# Tuning a minibinder against an acetolactate synthase subunit

An isoleucine sits on a strand of the small subunit of an archaeal acetolactate synthase, offering both a greasy side chain and a backbone that can form hydrogen bonds. That strand and a neighboring helix, lined with leucines and charged residues, form the site for an 84-residue minibinder.

The target, possibly one domain of the full protein: MNKMSGNTVAFILSLTVEDKPGVMERISRIFARRSINIDSITVGRISPGVSRIILSFKTEPDEARFVSSLLRKMFLVKSVDRLDPDNSVTRELAIVKFKTPDREAKLQVLKVLDEMGARILYTELSYIIAELTGSPSRIDEVLSKLSSYAFEFARSGIAAINL

The starting binder: GLRGLVEEARREARRRRGTPDDPLVYNGIARPLPAVDVDGLSEAQRRRVVAVLGEIPIEEYDKLSDASAVYELAKRVFAALDAD

Predicted starting complex, target first:
Amino acid sequence: MNKMSGNTVAFILSLTVEDKPGVMERISRIFARRSINIDSITVGRISPGVSRIILSFKTEPDEARFVSSLLRKMFLVKSVDRLDPDNSVTRELAIVKFKTPDREAKLQVLKVLDEMGARILYTELSYIIAELTGSPSRIDEVLSKLSSYAFEFARSGIAAINL
Amino acid sequence: GLRGLVEEARREARRRRGTPDDPLVYNGIARPLPAVDVDGLSEAQRRRVVAVLGEIPIEEYDKLSDASAVYELAKRVFAALDAD
């Protein structure tokens, strides 16, 4: 099917792979050759010599099916499953530094972090470091609300599993 | 400074509980407690902040990483600074 302008959809793939050098390089090459940016990639061991890779990206449905077929043909890839957004759970962790140069800024940041259930890891006179956990969209919401305060952050990428 | 205020609060807590305090002070307040600049505090402000900090049970210090607990403590400390 031909590519349709504006028909870009989010996909999450769960791969089971042998835990050997080169597997990530080949996965990255497939996405690069198709001009698909990987939004999130997360790797975790699930048993000796076996890892799970969670890939998040946006593309057209026909393109996603093609990429999935290429991934399934890789020697070290044991399975490729698309996660159903209505039948899966997704989480992410972020560590964020927030500027708090005065008491008003500190209280405002802490108020939003309290509303989001964050954990405070470190406090200084002029900044706070917090841990956020939740869906990627929930973390985006917090960072948007506090965009004038956030000045350094690292996101873990997505962990996800089917129900 | 605030280090001295926290040490005073620790002495009061030790007198009541008999155990050494966990370090509470970094630039005046231990992590993850809210940092407070104590330069220029009045004697009354100092006493009120020490009282607030001394109310925290030593065994609960590790629980002060929840944003709700830190937010409530920050509000109480700042209110103590602003009293009268």

Every structure here is computed, and so is every verdict on whether a swap strengthens, weakens or maintains binding.

The isoleucine is the target's I120. At the start, the binder's second helix and the loop around its S65 meet the strand region, while its fifth helix lies along the target's helix from R103 to D114. Each mutant is compared with the parent, meaning the best design so far.

## P34G

What happens when glycine replaces a proline in the binder's second helix? Predicted affinity is higher, and P34G becomes the parent.

P34 only grazes the target's T123, and G34 only grazes K106, but the binder shifts as a whole. Its P32 trades a backbone hydrogen bond to T123 for one to K106 and now rests against T123, while its R31 and A35 stop packing against the target's Y122 and E124, respectively. Removing the rigid proline ring may let this segment settle more comfortably.

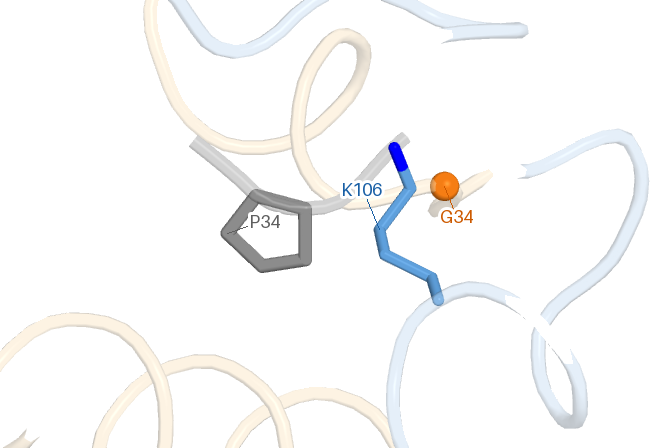
P34G near the target's K106, with the old binder laid onto the new pose, the old side chain in gray, the new one in orange and the target in blue. These views use one predicted model apiece and draw its polar contacts as dashes; the discussion ignores those that don't recur across predictions.

## R3K/P32V

How does the binder take R3K in its first helix together with P32V in its second? The pair gives higher predicted affinity, and both swaps are carried forward.

Neither new residue holds a steady contact, although R3 used to brush the target's Y122 and P32 engaged K106, T123 and E124. The pose shifts again, and the binder's R31 now lies against I120, bonds to its backbone and makes a backbone hydrogen bond to T123. That anchoring may explain the gain, but neither swap can claim it alone.

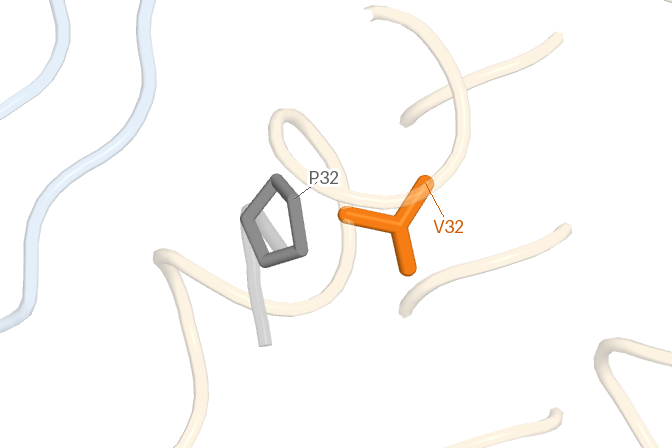
P32V, with the old binder laid onto the new pose and no target residue close enough to draw.

## F78L

Can leucine stand in for phenylalanine in the binder's fifth helix? Predicted affinity is far lower with F78L.

The parent's ring lies against the target's R103 and L107, and the mutant has no reliable pose. Leucine is hydrophobic too, but it probably lacks the broad, flat face needed to cover those side chains.

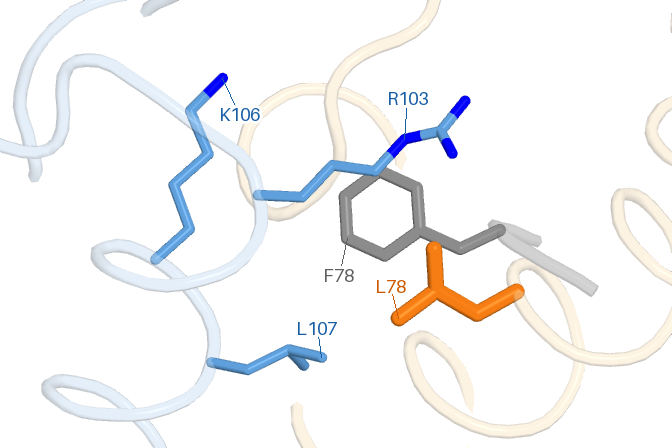
F78L with the target's R103, K106 and L107.

## S68D

What does an acid do near the start of the fifth helix? S68D has much lower predicted affinity.

S68 lightly touches the target's D114, so aspartate would bring one negative charge up to another. Repulsion is a reasonable guess, though the mutant cannot be placed confidently enough to tell.

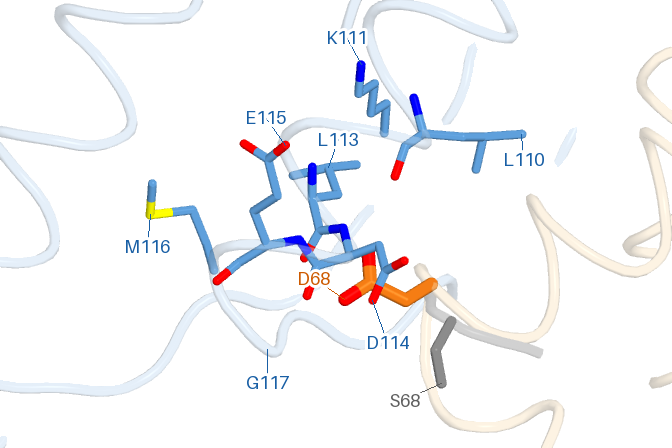
S68D laid onto the parent's pose, near target residues including K111, D114 and E115.

## D37L/Y71L

What about two leucines, one in a binder loop and one in the fifth helix? D37L/Y71L comes out with lower predicted affinity.

D37 packs against the target's L125, whereas L37 only skims it and K106. Y71 spans the target's L107, L110, K111 and D114, but L71 reaches just L110 and D114. The binder also loses G34's backbone bond with L125 and some packing by A35 and A67, while gaining backbone bonds to T123 and K106. Reduced coverage may be the cost, and either swap could be responsible.

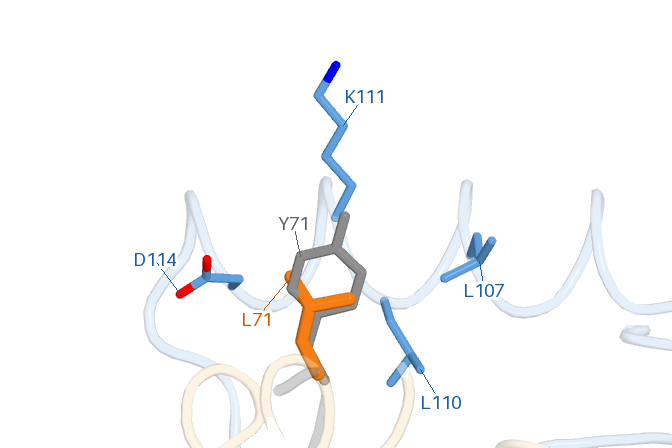
Y71L with the target's L107, L110, K111 and D114.

## V70A

Does it matter if a valine in the fifth helix shrinks to alanine? With V70A, predicted affinity is far lower.

V70 nestles against the target's L110 and I120, bridging helix and strand. Alanine scarcely reaches either, which likely leaves a gap in this hydrophobic patch.

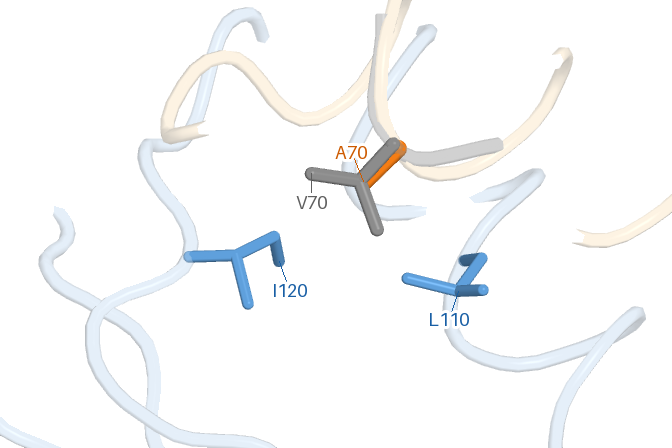
V70A with the target's L110 and I120.

## F78Y

What does adding a hydroxyl to the binder's F78 do? Predicted affinity is lower for F78Y.

Tyrosine meets the target's R103 and L107 just as phenylalanine does, so the contacts do not explain the decline. The loss is milder than with leucine, which suggests that the ring has value.

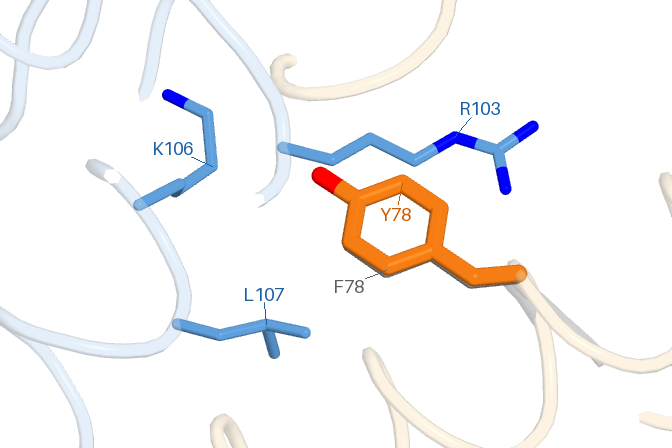
F78Y with the target's R103, K106 and L107.

## D66E

How does a longer acid fare in the loop before the fifth helix? D66E leaves predicted affinity lower.

The binder's D66 forms a salt bridge with the target's R119, while E66 makes only glancing contact with R119 and A118. The charge is unchanged, so the extra carbon probably puts the carboxylate out of position.

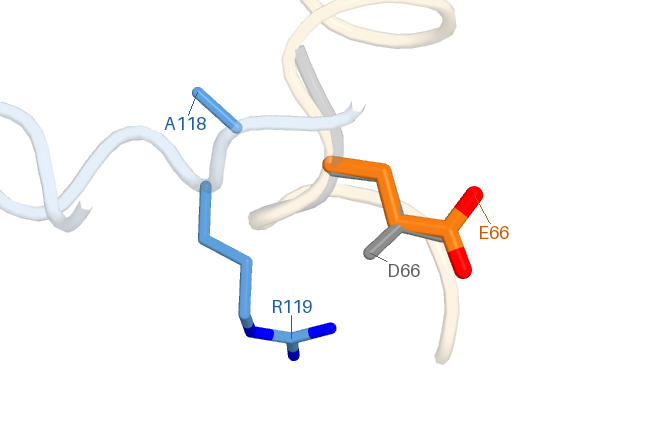
D66E with the target's A118 and R119.

## R31H

Can histidine take over from arginine in the second helix? The R31H mutant's predicted affinity is much lower.

H31 keeps the backbone hydrogen bond to the target's T123, but it leans on L121 and gives up both the packing and the hydrogen bond at I120. The binder's A67 picks up contact with A118, to little apparent benefit. Histidine seems too short to do arginine's double job.

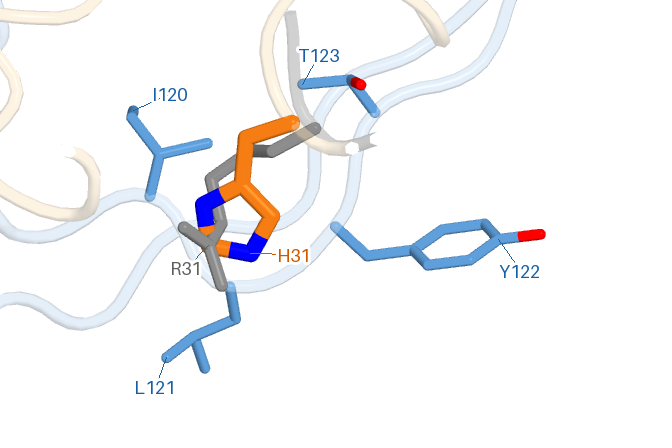
R31H with the target's I120, L121, Y122 and T123.

## V70T

What if the binder's V70 keeps its branched shape but turns polar? Predicted affinity ends up far lower with V70T.

Threonine holds on to the target's I120 but loses L110, even as the binder's A67 gains contact with A118. Together with V70A, this suggests that the spot needs both enough bulk and a nonpolar surface.

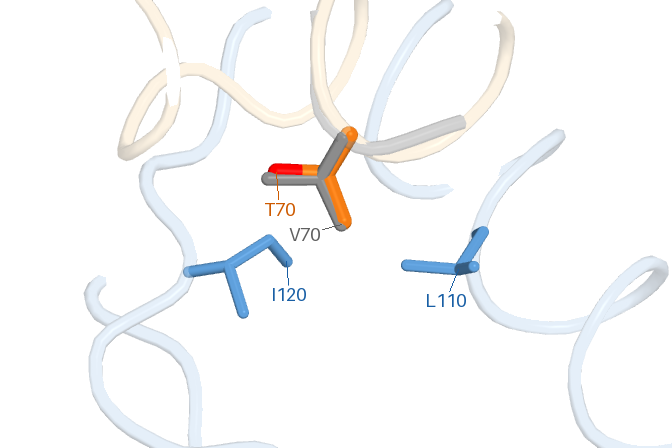
V70T with the target's L110 and I120.

## A67L

How does leucine do in place of alanine at the head of the fifth helix? A67L brings far lower predicted affinity.

The parent's A67 tucks among the target's L113, D114 and I120, and its backbone bonds to that of A118. No trustworthy pose emerges for the mutant. The space probably fits a methyl group and little more.

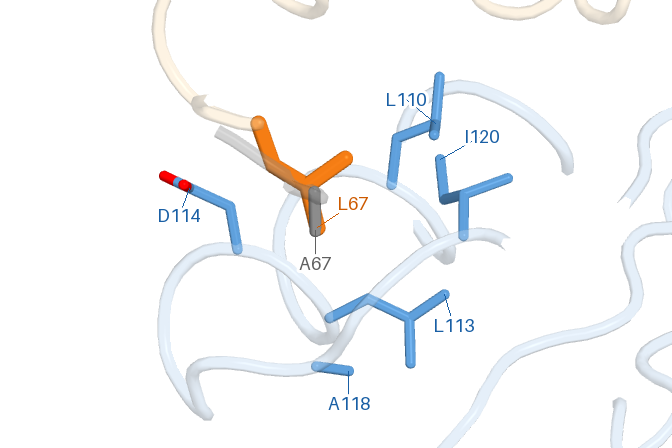
A67L with the target's L110, L113, D114, A118 and I120.

## F78D

What follows when the binder's F78 becomes an acid? Predicted affinity is again much lower.

Aspartate might in principle pair with the target's R103, but it removes the ring that covers R103 and L107, and the mutant's placement is uncertain. As with leucine, the missing aromatic surface is the likely problem.

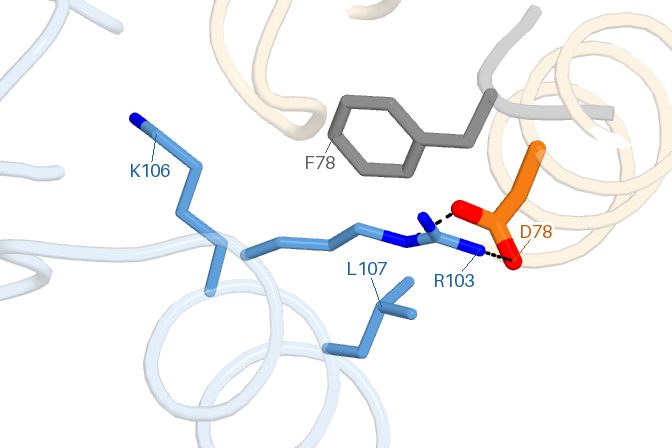
F78D with the target's R103, K106 and L107.

## A35L

How does leucine do in place of alanine in the second helix? Predicted affinity is far higher, making the A35L mutant the new parent.

A35 packs only against the target's K106. Leucine keeps that contact and extends to T123 and I128, while the binder's A67 gains contact with A118. The larger side chain appears to fill vacant space between the target's helix and strands.

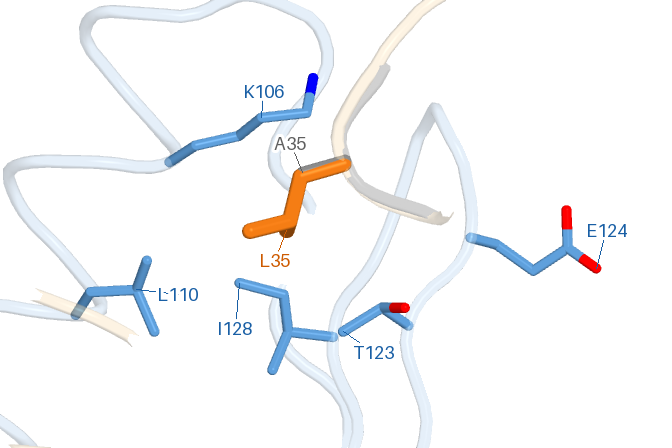
A35L with the target's K106, L110, T123, E124 and I128.

## A67M

What does a flexible methionine do at the binder's position 67? A67M has far lower predicted affinity.

M67 gives up alanine's contacts with the target's L113, D114 and A118, packing instead on I120 and L121 and pairing with the backbone of I120. The binder's S65 loses its own bond to that backbone and its bond to R119. R31 gains a bond to the backbone of L121, and the binder's E72 moves away from the like-charged D114, but neither seems to compensate. As with leucine, bulk is the probable cause.

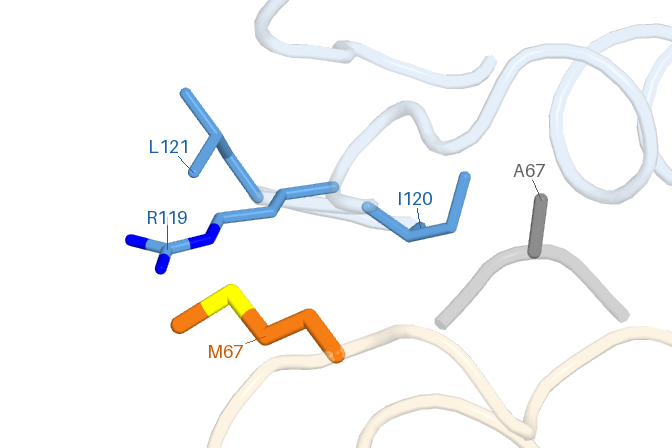
A67M with the target's R119, I120 and L121, the old binder laid onto the new pose.

## A67M/K75M

What if A67M comes with a second methionine farther along the helix? Predicted affinity for A67M/K75M is well below the parent's, another large drop.

Binder position 75 just brushes the target's L107 as either lysine or methionine. M67 again moves to I120 and L121, and S65 again loses its hydrogen bonds. A67M alone is enough for such a loss, so little can be said about K75M.

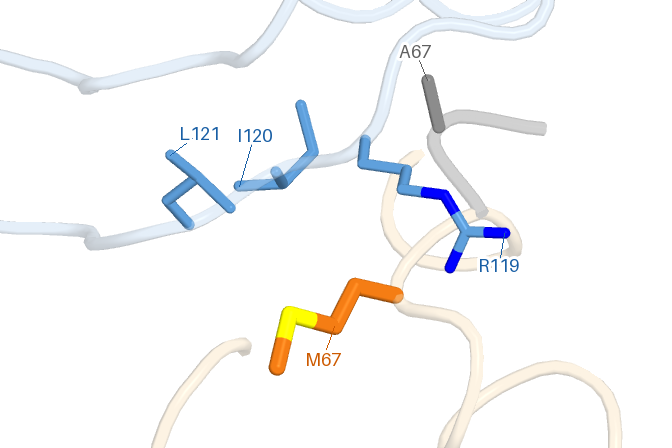
A67M from this pair with the target's R119, I120 and L121, the old binder laid onto the new pose.

## V36N

How does a polar residue fare in the loop after the second helix? V36N yields much lower predicted affinity.

The binder's V36 hardly touches the target's L125, while N36 makes a hydrogen bond to the backbone of P101. These contacts do not account for the loss, and they show that an added bond is no guarantee of improvement.

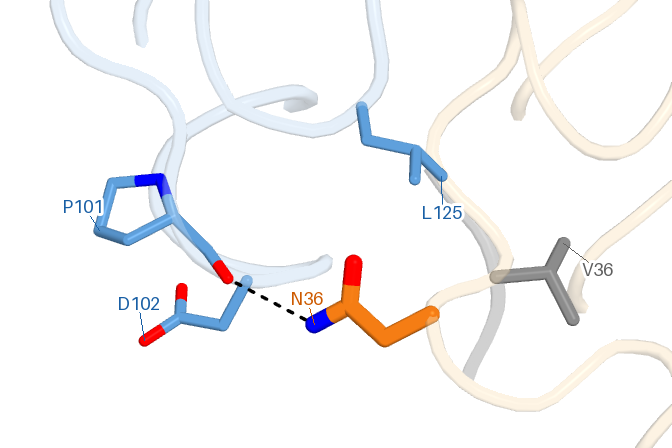
V36N with the target's P101, D102 and L125, the old binder laid onto the new pose.

## Y71R

Can arginine replace the binder's Y71? Predicted affinity is about the same, and the parent stays in place.

R71 still lies along the target's L110, K111 and D114. It loses L107 but forms a salt bridge with D114. Elsewhere, the binder's A67 leaves A118 and its E72 is no longer close to D114. Better charge pairing may offset the lost packing.

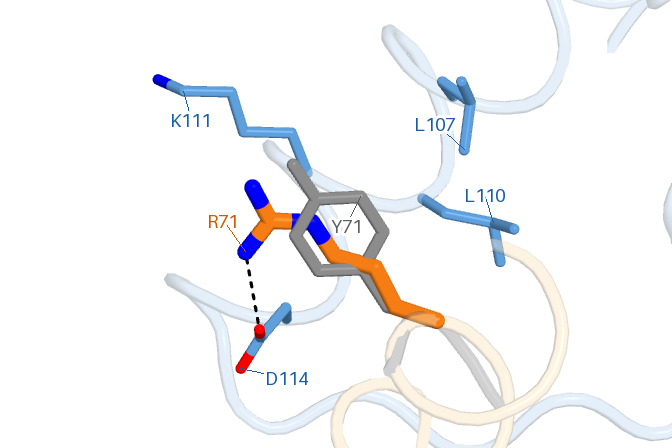
Y71R with the target's L107, L110, K111 and D114.

## S65I/A67M

What happens when A67M is paired with isoleucine in the preceding loop? Predicted affinity is far lower for S65I/A67M.

The binder's S65 bonds to the target's R119 and the backbone of I120, whereas I65 has no lasting contact. M67 once more packs on I120 and takes over the backbone pairing, and E72 moves away from D114. Since A67M already breaks S65's bonds, the cost of S65I itself remains unclear.

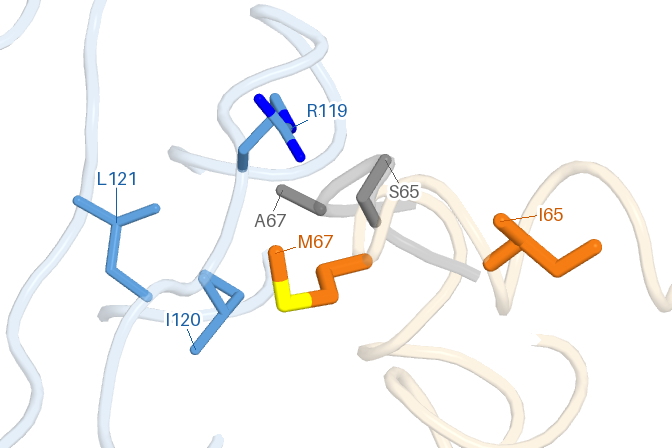
S65I/A67M with the target's R119, I120 and L121, the old binder laid onto the new pose.

## What this target wants

The best design is R3K/P32V/P34G/A35L, with a confidently modelled interface and far higher predicted affinity than the start.

Its sequence: GLKGLVEEARREARRRRGTPDDPLVYNGIARVLGLVDVDGLSEAQRRRVVAVLGEIPIEEYDKLSDASAVYELAKRVFAALDAD

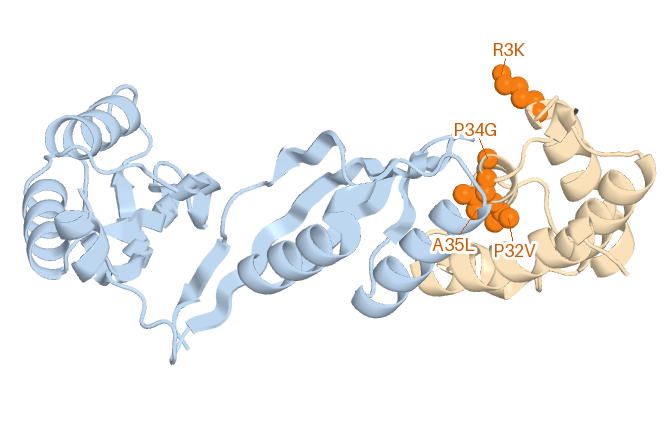
The final complex, with the target in pale blue, the binder in pale orange and the side chains that differ from the start as orange spheres.

The predictions favor a binder that surrounds the target's I120 with well-sized side chains: a long arginine at 31 that also bonds to the backbone, a small alanine at 67 and a nonpolar valine at 70. In the adjoining loop, S65 supplies hydrogen bonds, and aspartate is preferred to glutamate at 66.

In the binder's second helix, the predictions favor glycine over proline at 34 and leucine at 35, which reaches the target's K106, T123 and I128. Along the target's helix, they favor phenylalanine at binder position 78, near a salt bridge from the binder's D82 to R103, and accept either tyrosine or arginine at 71.

The changes to avoid, by the same predictions, are bulk at 67, a smaller or polar residue at 70, loss of the ring at 78, histidine at 31, asparagine at 36 and aspartate at 68, beside the target's D114.